The target is the Rho-binding antiterminator from Leptolyngbyaceae.

Target sequence: MSDYTPVSCGLQDKLEAIATLHRTAKITYQSDTDGTATTESKVVDIYASNGADYCKLGNGTIIRLDKLETIHAGGEQIL

Starting nanobody, numbered sequentially along the chain: EVQLQASGGGFVQPGGSLRLSCAASGATSSLYTAGWFRQAPGKEREFVSAISRSGGHYHYYADSVKGRFTISRDNSKNTVYLQMNSLRAEDTATYYCAWSSRFRLSPDAAYWGQGTQVTVSS

Backbone model:
Amino acid sequence: MSDYTPVSCGLQDKLEAIATLHRTAKITYQSDTDGTATTESKVVDIYASNGADYCKLGNGTIIRLDKLETIHAGGEQIL
Amino acid sequence: EVQLQASGGGFVQPGGSLRLSCAASGATSSLYTAGWFRQAPGKEREFVSAISRSGGHYHYYADSVKGRFTISRDNSKNTVYLQMNSLRAEDTATYYCAWSSRFRLSPDAAYWGQGTQVTVSS
Repeated sequence: MSDYTPVSCGLQDKLEAIATLHRTAKITYQSDTDGTATTESKVVDIYASNGADYCKLGNGTIIRLDKLETIHAGGEQIL
Repeated sequence: EVQLQASGGGFVQPGGSLRLSCAASGATSSLYTAGWFRQAPGKEREFVSAISRSGGHYHYYADSVKGRFTISRDNSKNTVYLQMNSLRAEDTATYYCAWSSRFRLSPDAAYWGQGTQVTVSS
């Protein structure tokens, strides 16, 4: 918990846009169990919990925002 | 755990302005989106406006208030504001602030304030 540093408002804004527009994104992130992981899904929610921020994907994956590495949507690199 | 204090209501003539504030205290690190609802006597509570933590894309208004109301927030004070301009008699209502841990603000998943009365009358 104490190792979380909030991500930029710019990244939060981009995730909110993906969720609002119902876009599918290809996301690479640091997994707790598998090292770098890649998934392709919609972002269905963004939320704060216990001092950290998370995104929830349509496939059920939950990623703490500081673990995101790359995000692509529509062929465009978002992160 | 989260306490909400709304203020800024009052009496105003048509065409006038008021600014509402709603401060959250307590376990505020779990808050993301803030907004306002209103309820006139004998009517159901209706959505007015919402703003996400980032304040960028999720910055939304009900059609009846677009162009007249502006929502904003100060994250350092955990406070959301509603600037209400060009007020009309139909804006008369109790205004409720709401805060949620989630990006999407829904009545079911929100902390609610006590409400503040806004009365627009000539």

The binding labels below come from assessing predicted complexes, so structures and outcomes alike are computed, not measured.

## S30R

How would you characterise the effect of S30R on binding?

Result: Neutral; predicted binding is about unaltered. In the binder's CDR1, S30 only grazes the target's A48, S49 and N50, and arginine only grazes A48. The longer side chain finds no new partner, so the starting design remains the incumbent.

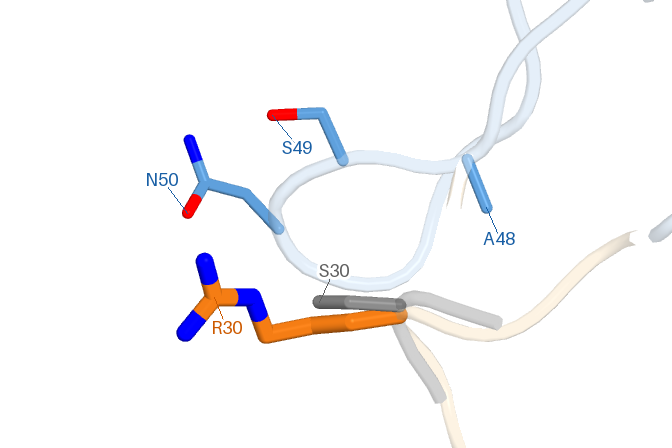
S30R beside the target's A48, S49 and N50, with the old side chain gray, the new one orange and target residues blue. The close-ups each come from a single predicted structure, whose polar contacts are dashed; the discussion ignores those that don't recur across predictions.

## S29F and D108R

Assume S29F and D108R are introduced together. Is binding predicted to drop?

Result: Yes, it is predicted to drop. S29 in CDR1 brushes the target's A48 and G51, while D108 in CDR3 has no lasting contact. The variant cannot be placed with confidence, and those sparse contacts don't explain why. Neither swap can be blamed alone, and neither is kept.

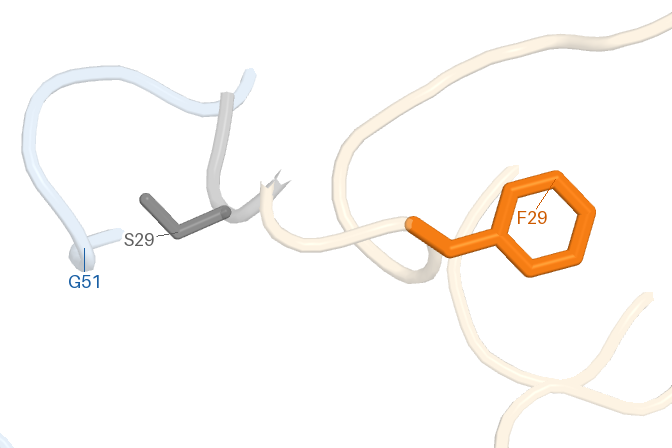
S29F near the target's G51, with the variant laid onto the earlier design's pose.

## R102H

Does R102H weaken or strengthen binding?

Result: It strengthens predicted binding. R102 in CDR3 forms a salt bridge with the target's D45 and rests against Y47. Histidine trades the salt bridge for a hydrogen bond and packs against both residues. A compact ring may fit this target strand better than a long, flexible cation. The variant becomes the incumbent.

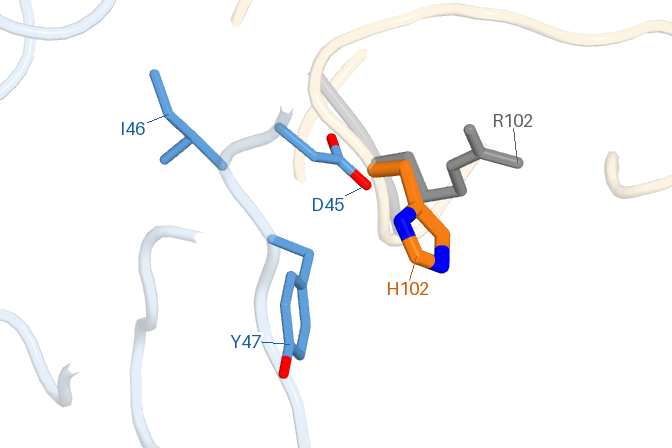
R102H with the target's D45, I46 and Y47.

## Y32T

Does Y32T raise, lower or preserve binding?

Result: It lowers predicted binding sharply. Y32 in CDR1 hydrogen-bonds to the target's E16 and packs against E16, I46 and Y47, linking a helix to a strand. With threonine, no reliable pose emerges. It still offers a hydroxyl, but probably lacks the reach and surface to span that gap. Y32 stays.

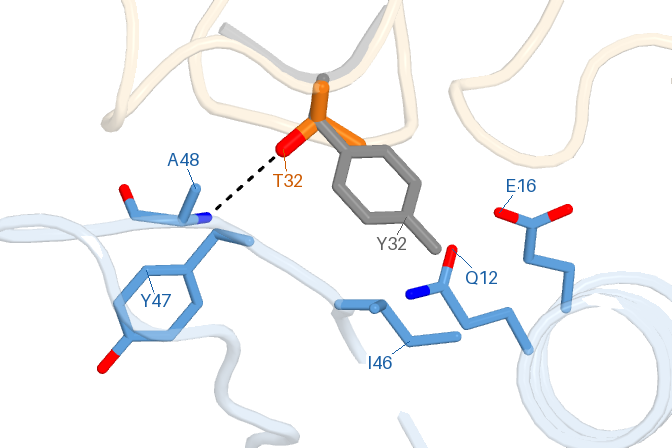
Y32T with the target's Q12, E16, I46, Y47 and A48.

## Y32R and S52Y

Which label fits Y32R with S52Y: beneficial, detrimental or neutral?

Result: Detrimental, with a large predicted loss. The binder's Y32 and its CDR2 residue S52 both hydrogen-bond to the target's E16, and the variant's placement is uncertain. Arginine could in principle pair with glutamate, but losing one ring while adding another nearby may disrupt the fit. The effects can't be separated, and both swaps are dropped.

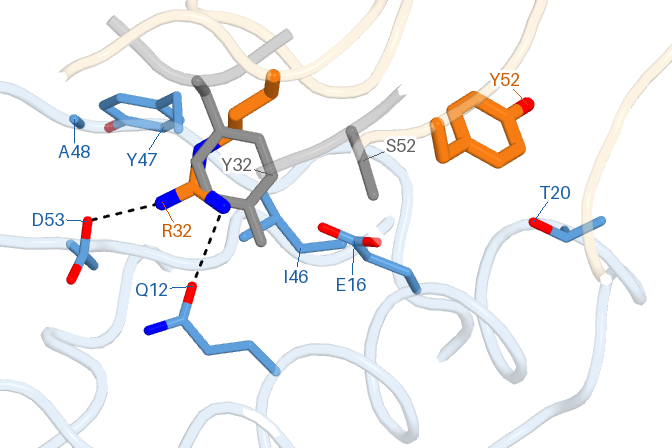
Y32R and S52Y amid target residues including Q12, E16, I46 and Y47.

## S54R

How would you describe the effect of S54R?

Result: Neutral; modelled binding hardly moves. S54 in CDR2 hydrogen-bonds to the target's D13 and E16. Arginine instead forms a salt bridge with D13 and lies along C9, Q12, D13 and E16. The new contacts may merely repay the lost hydrogen bonds and the cost of ordering a long side chain. The incumbent holds.

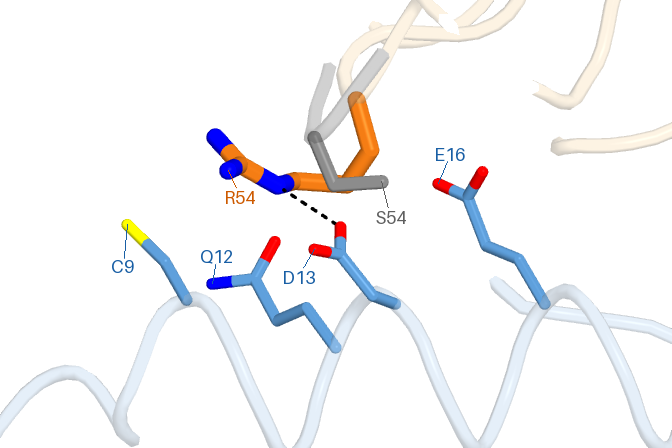
S54R with the target's C9, Q12, D13 and E16.

## F103D

Suppose F103D is introduced. Is binding predicted to drop?

Result: Yes, it is predicted to drop steeply. F103 in CDR3 sits against the target's E16, A19 and I46, and its backbone hydrogen-bonds to that of I46. The aspartate variant has no dependable pose. It probably suffers twice, by removing hydrophobic surface and by bringing negative charge near E16. The swap is discarded.

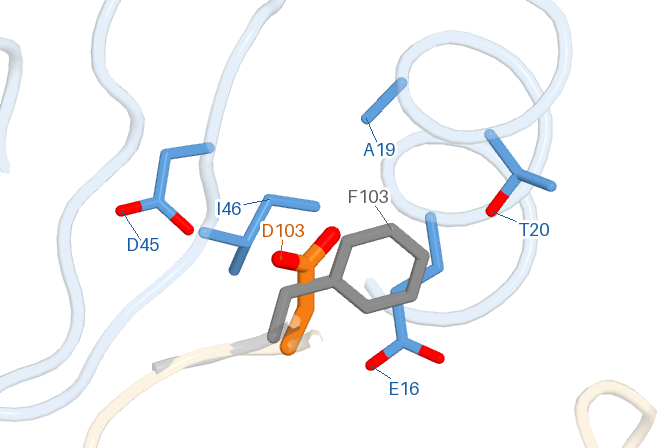
F103D with the target's E16, A19, T20, D45 and I46.

## S101F

Is binding weakened or strengthened by S101F?

Result: Weakened, according to the prediction. S101 in CDR3 makes a backbone-to-backbone hydrogen bond with the target's A48. Phenylalanine keeps it and adds no contact, so the contacts don't explain the loss. The bulky ring may be awkward for the loop itself. Serine stays.

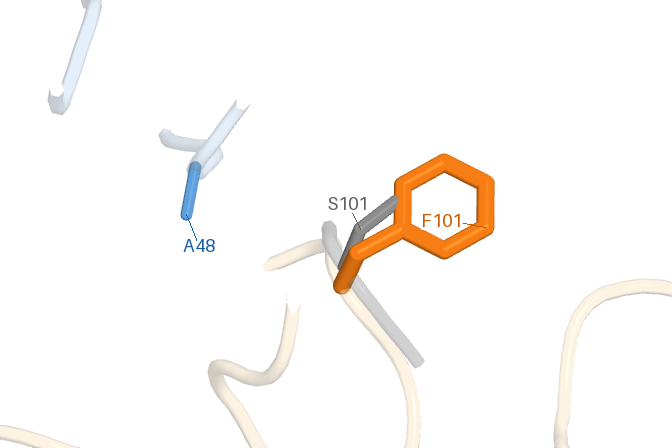
S101F beside the target's A48.

## H102Y

Will H102Y raise, lower or preserve binding?

Result: It preserves predicted binding. Tyrosine packs against the target's D45 and Y47 as histidine does, but loses the hydrogen bond to D45. Meanwhile the binder's R104 gains packing and a backbone hydrogen bond with D45, which may compensate. Either ring seems to suit the site, and the incumbent keeps H102.

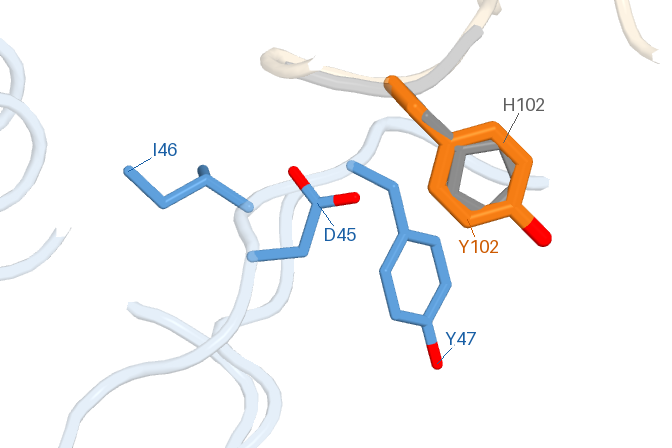
H102Y with the target's D45, I46 and Y47.

## G55L

Would you label G55L beneficial, detrimental or neutral?

Result: Neutral in the prediction. G55 in CDR2 has only a glancing contact with the target's D13, whereas leucine reaches C9. The binder's R53 also gains a hydrogen bond to the target's Q12, and its G56 a backbone hydrogen bond to D13. These additions bring no clear gain, so the swap is not kept.

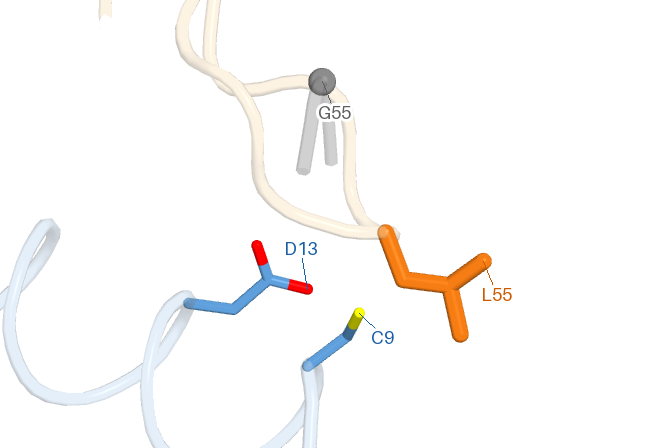
G55L near the target's C9 and D13, with the old binder laid onto the new pose.

## G55A

How would you characterise the effect of G55A?

Result: Neutral; expected binding is essentially unchanged. Alanine also meets the target's C9, and the binder's S54 picks up packing against Q12. With small and large hydrophobic side chains faring alike, covering C9 appears to be worth little. Glycine stays.

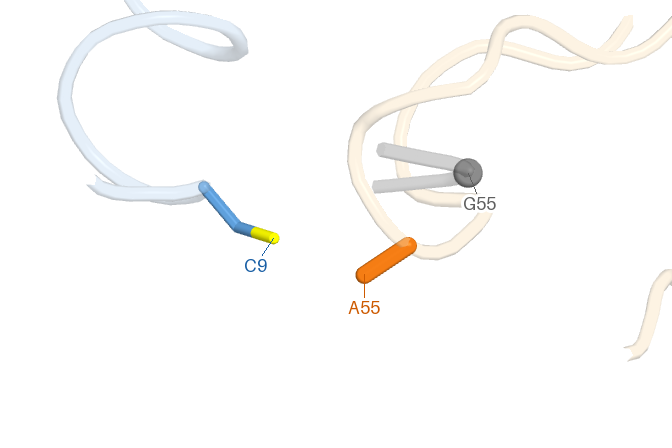
G55A near the target's C9, with the old binder laid onto the new pose.

## S52N

Assume S52N is introduced. Is binding predicted to drop?

Result: No, it is predicted to stay level. Asparagine keeps serine's hydrogen bond to the target's E16 and also packs against it, while the binder's F103 gains contact with D45. Either small hydrogen-bond donor seems able to serve the glutamate. The incumbent is unchanged.

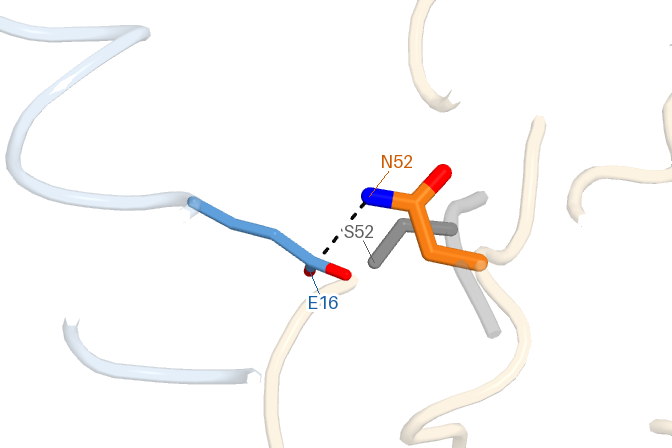
S52N beside the target's E16.

## F103N

Does F103N weaken or strengthen binding?

Result: It weakens predicted binding. Asparagine retains the backbone pairing and packing with the target's I46 and adds a hydrogen bond to its backbone, but loses contact with E16 and A19. The loss is milder than with aspartate, which suggests that polarity is costly here and negative charge more so. Phenylalanine stays.

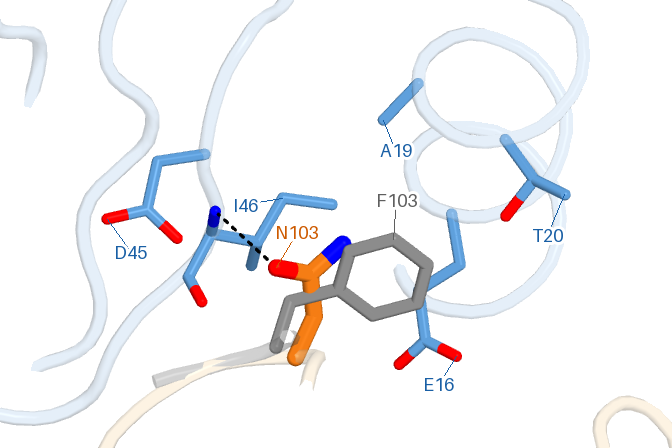
F103N with the target's E16, A19, T20, D45 and I46.

## Y32V and S54T

Do Y32V and S54T together raise, lower or preserve binding?

Result: They lower predicted binding greatly, and the pose is in doubt. Valine can offer neither Y32's hydrogen bond to the target's E16 nor its broad ring. Threonine keeps a hydroxyl where S54 meets the target's D13 and E16. The Y32T result makes position 32 the likelier cause, though this pair cannot prove it. Neither swap is kept.

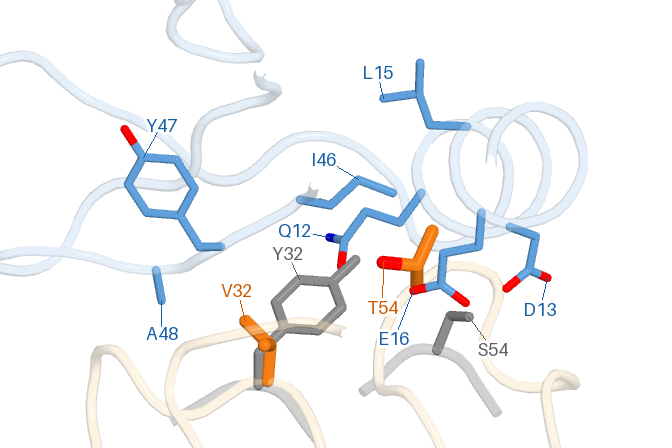
Y32V and S54T near target residues including D13, E16, I46 and Y47, with the variant laid onto the earlier design's pose.

## R53V and S54Y

Which label fits R53V with S54Y: beneficial, detrimental or neutral?

Result: Detrimental; predicted binding falls a long way, with no trustworthy pose. The binder's R53 in CDR2 forms a salt bridge with the target's D53, which valine cannot make. Tyrosine puts a rigid ring where S54 hydrogen-bonds to the target's D13 and E16. Either change could be responsible, and the incumbent stands.

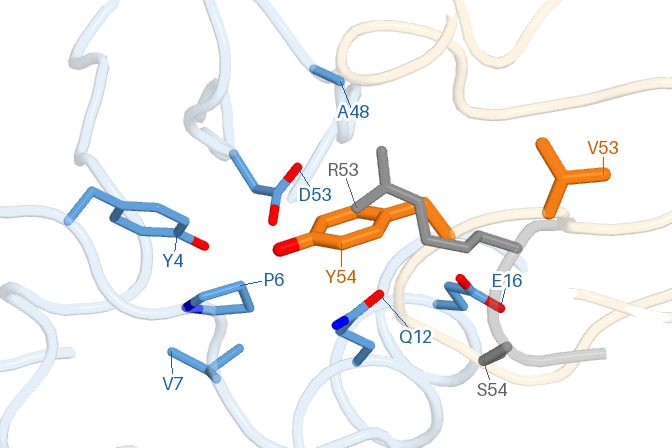
R53V and S54Y near target residues including Q12, E16 and D53, with the variant laid onto the earlier design's pose.

## R53K

How would you describe the effect of R53K?

Result: Favourable; predicted binding improves. Lysine keeps the salt bridge to the target's D53, and the binder's Y32 gains a hydrogen bond to Q12 and packing against D53. The slimmer cation may leave the tyrosine more room to settle. This variant, carrying R102H and R53K, becomes the incumbent.

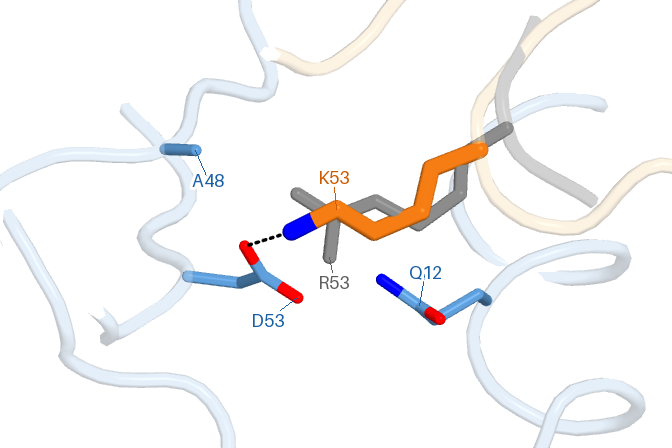
R53K with the target's Q12, A48 and D53.

## S54N

Suppose S54N is introduced. Is binding predicted to drop?

Result: No, it is predicted to hold steady. Serine packs against the target's Q12 and D13 and hydrogen-bonds to D13 and E16, while asparagine touches only C9. The contacts don't explain the tie, but together with S54R it suggests that serine's hydrogen bonds are dispensable. The incumbent keeps S54.

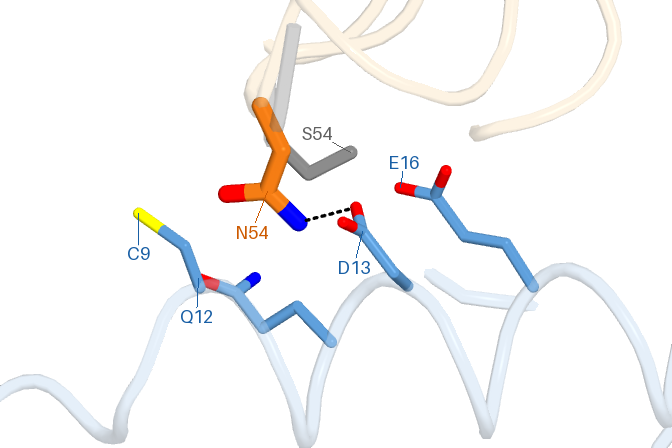
S54N with the target's C9, Q12, D13 and E16.

## S29R and F103L

Do S29R and F103L together weaken or strengthen binding?

Result: They strengthen predicted binding. Arginine keeps S29's backbone pairing with the target's G51, adds hydrogen bonds to the side chain and backbone of N50, and packs against both loop residues. Leucine reproduces F103's packing on the target's E16 and I46 and its backbone pairing with I46. The binder's R104 loses a hydrogen bond to the target's V44 backbone.

The new loop contacts are a plausible source of the gain, but neither swap is tested alone. Both join the incumbent.

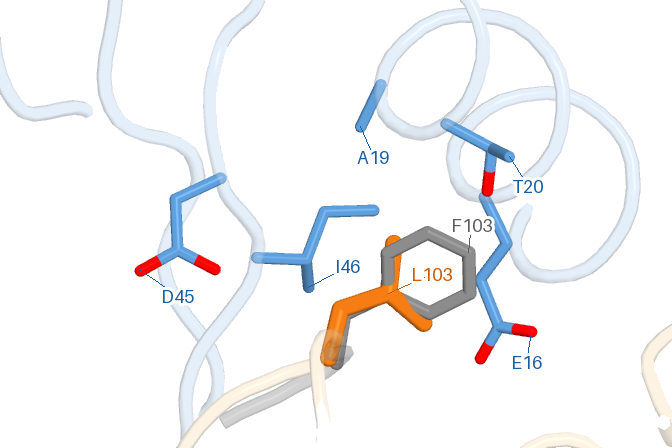
F103L with the target's E16, A19, T20, D45 and I46.

## S30Q and Y32W

Do S30Q and Y32W together raise, lower or preserve binding?

Result: They lower predicted binding by a wide margin. Glutamine gives up S30's hydrogen bond to the target's N50 backbone and merely skims A48. Tryptophan still hydrogen-bonds to the target's E16, but loses the hydrogen bond to Q12 and the packing with Y47 and A48.

The binder's R29 also loses its packing on N50 and its backbone pairing with G51, and K53 loses its salt bridge to the target's D53. The larger side chains may displace their neighbours, though the blame can't be divided. Both are dropped.

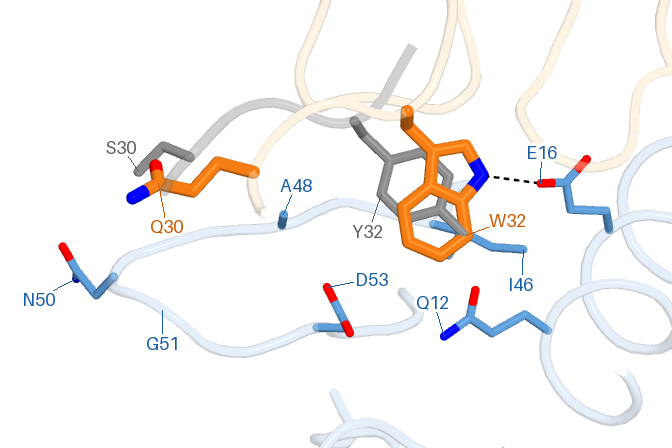
S30Q and Y32W with target residues including Q12, E16, N50, G51 and D53.

## What this target wants

The best design overall carries S29R, R53K, R102H and F103L. It is predicted to bind far better than the start, with a confidently modelled interface.

Final sequence: EVQLQASGGGFVQPGGSLRLSCAASGATRSLYTAGWFRQAPGKEREFVSAISKSGGHYHYYADSVKGRFTISRDNSKNTVYLQMNSLRAEDTATYYCAWSSHLRLSPDAAYWGQGTQVTVSS

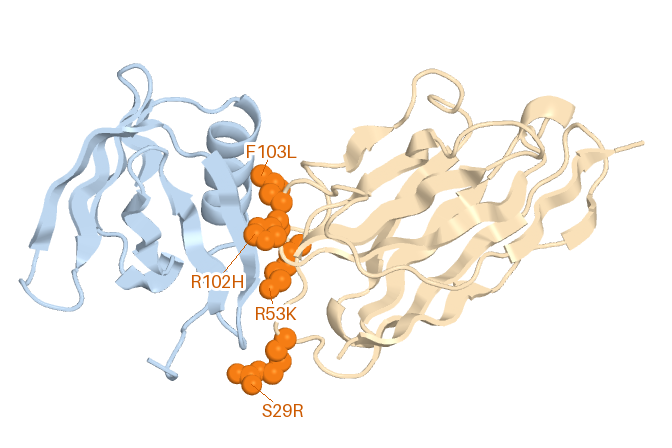
The final complex, with the target pale blue, the binder pale orange and the side chains that differ from the start as orange spheres.

The predictions favor tyrosine at binder position 32, hydrogen-bonding to the target's Q12 and E16 while lying against I46, Y47 and A48. Every variant that replaces it fares much worse, although only threonine is tested alone.

In CDR3, they favor backbone pairing from positions 101 and 103 to the target's strand. The preferred side chains are a small serine at 101, a histidine or tyrosine ring at 102 against D45 and Y47, and a hydrophobic leucine or phenylalanine at 103 against E16 and I46.

In CDR2, they favor a cation at 53 facing the target's D53, lysine over arginine, and a small hydrogen-bond donor at 52 for E16. Positions 54 and 55 tolerate the single swaps tried but gain nothing clear. In CDR1, R29 and S30 hold the target's loop around N50, with arginine's benefit seen only alongside F103L.

The changes to avoid, on these predictions, are replacing Y32, putting a bulky ring at 101, and making 103 polar or, above all, acidic.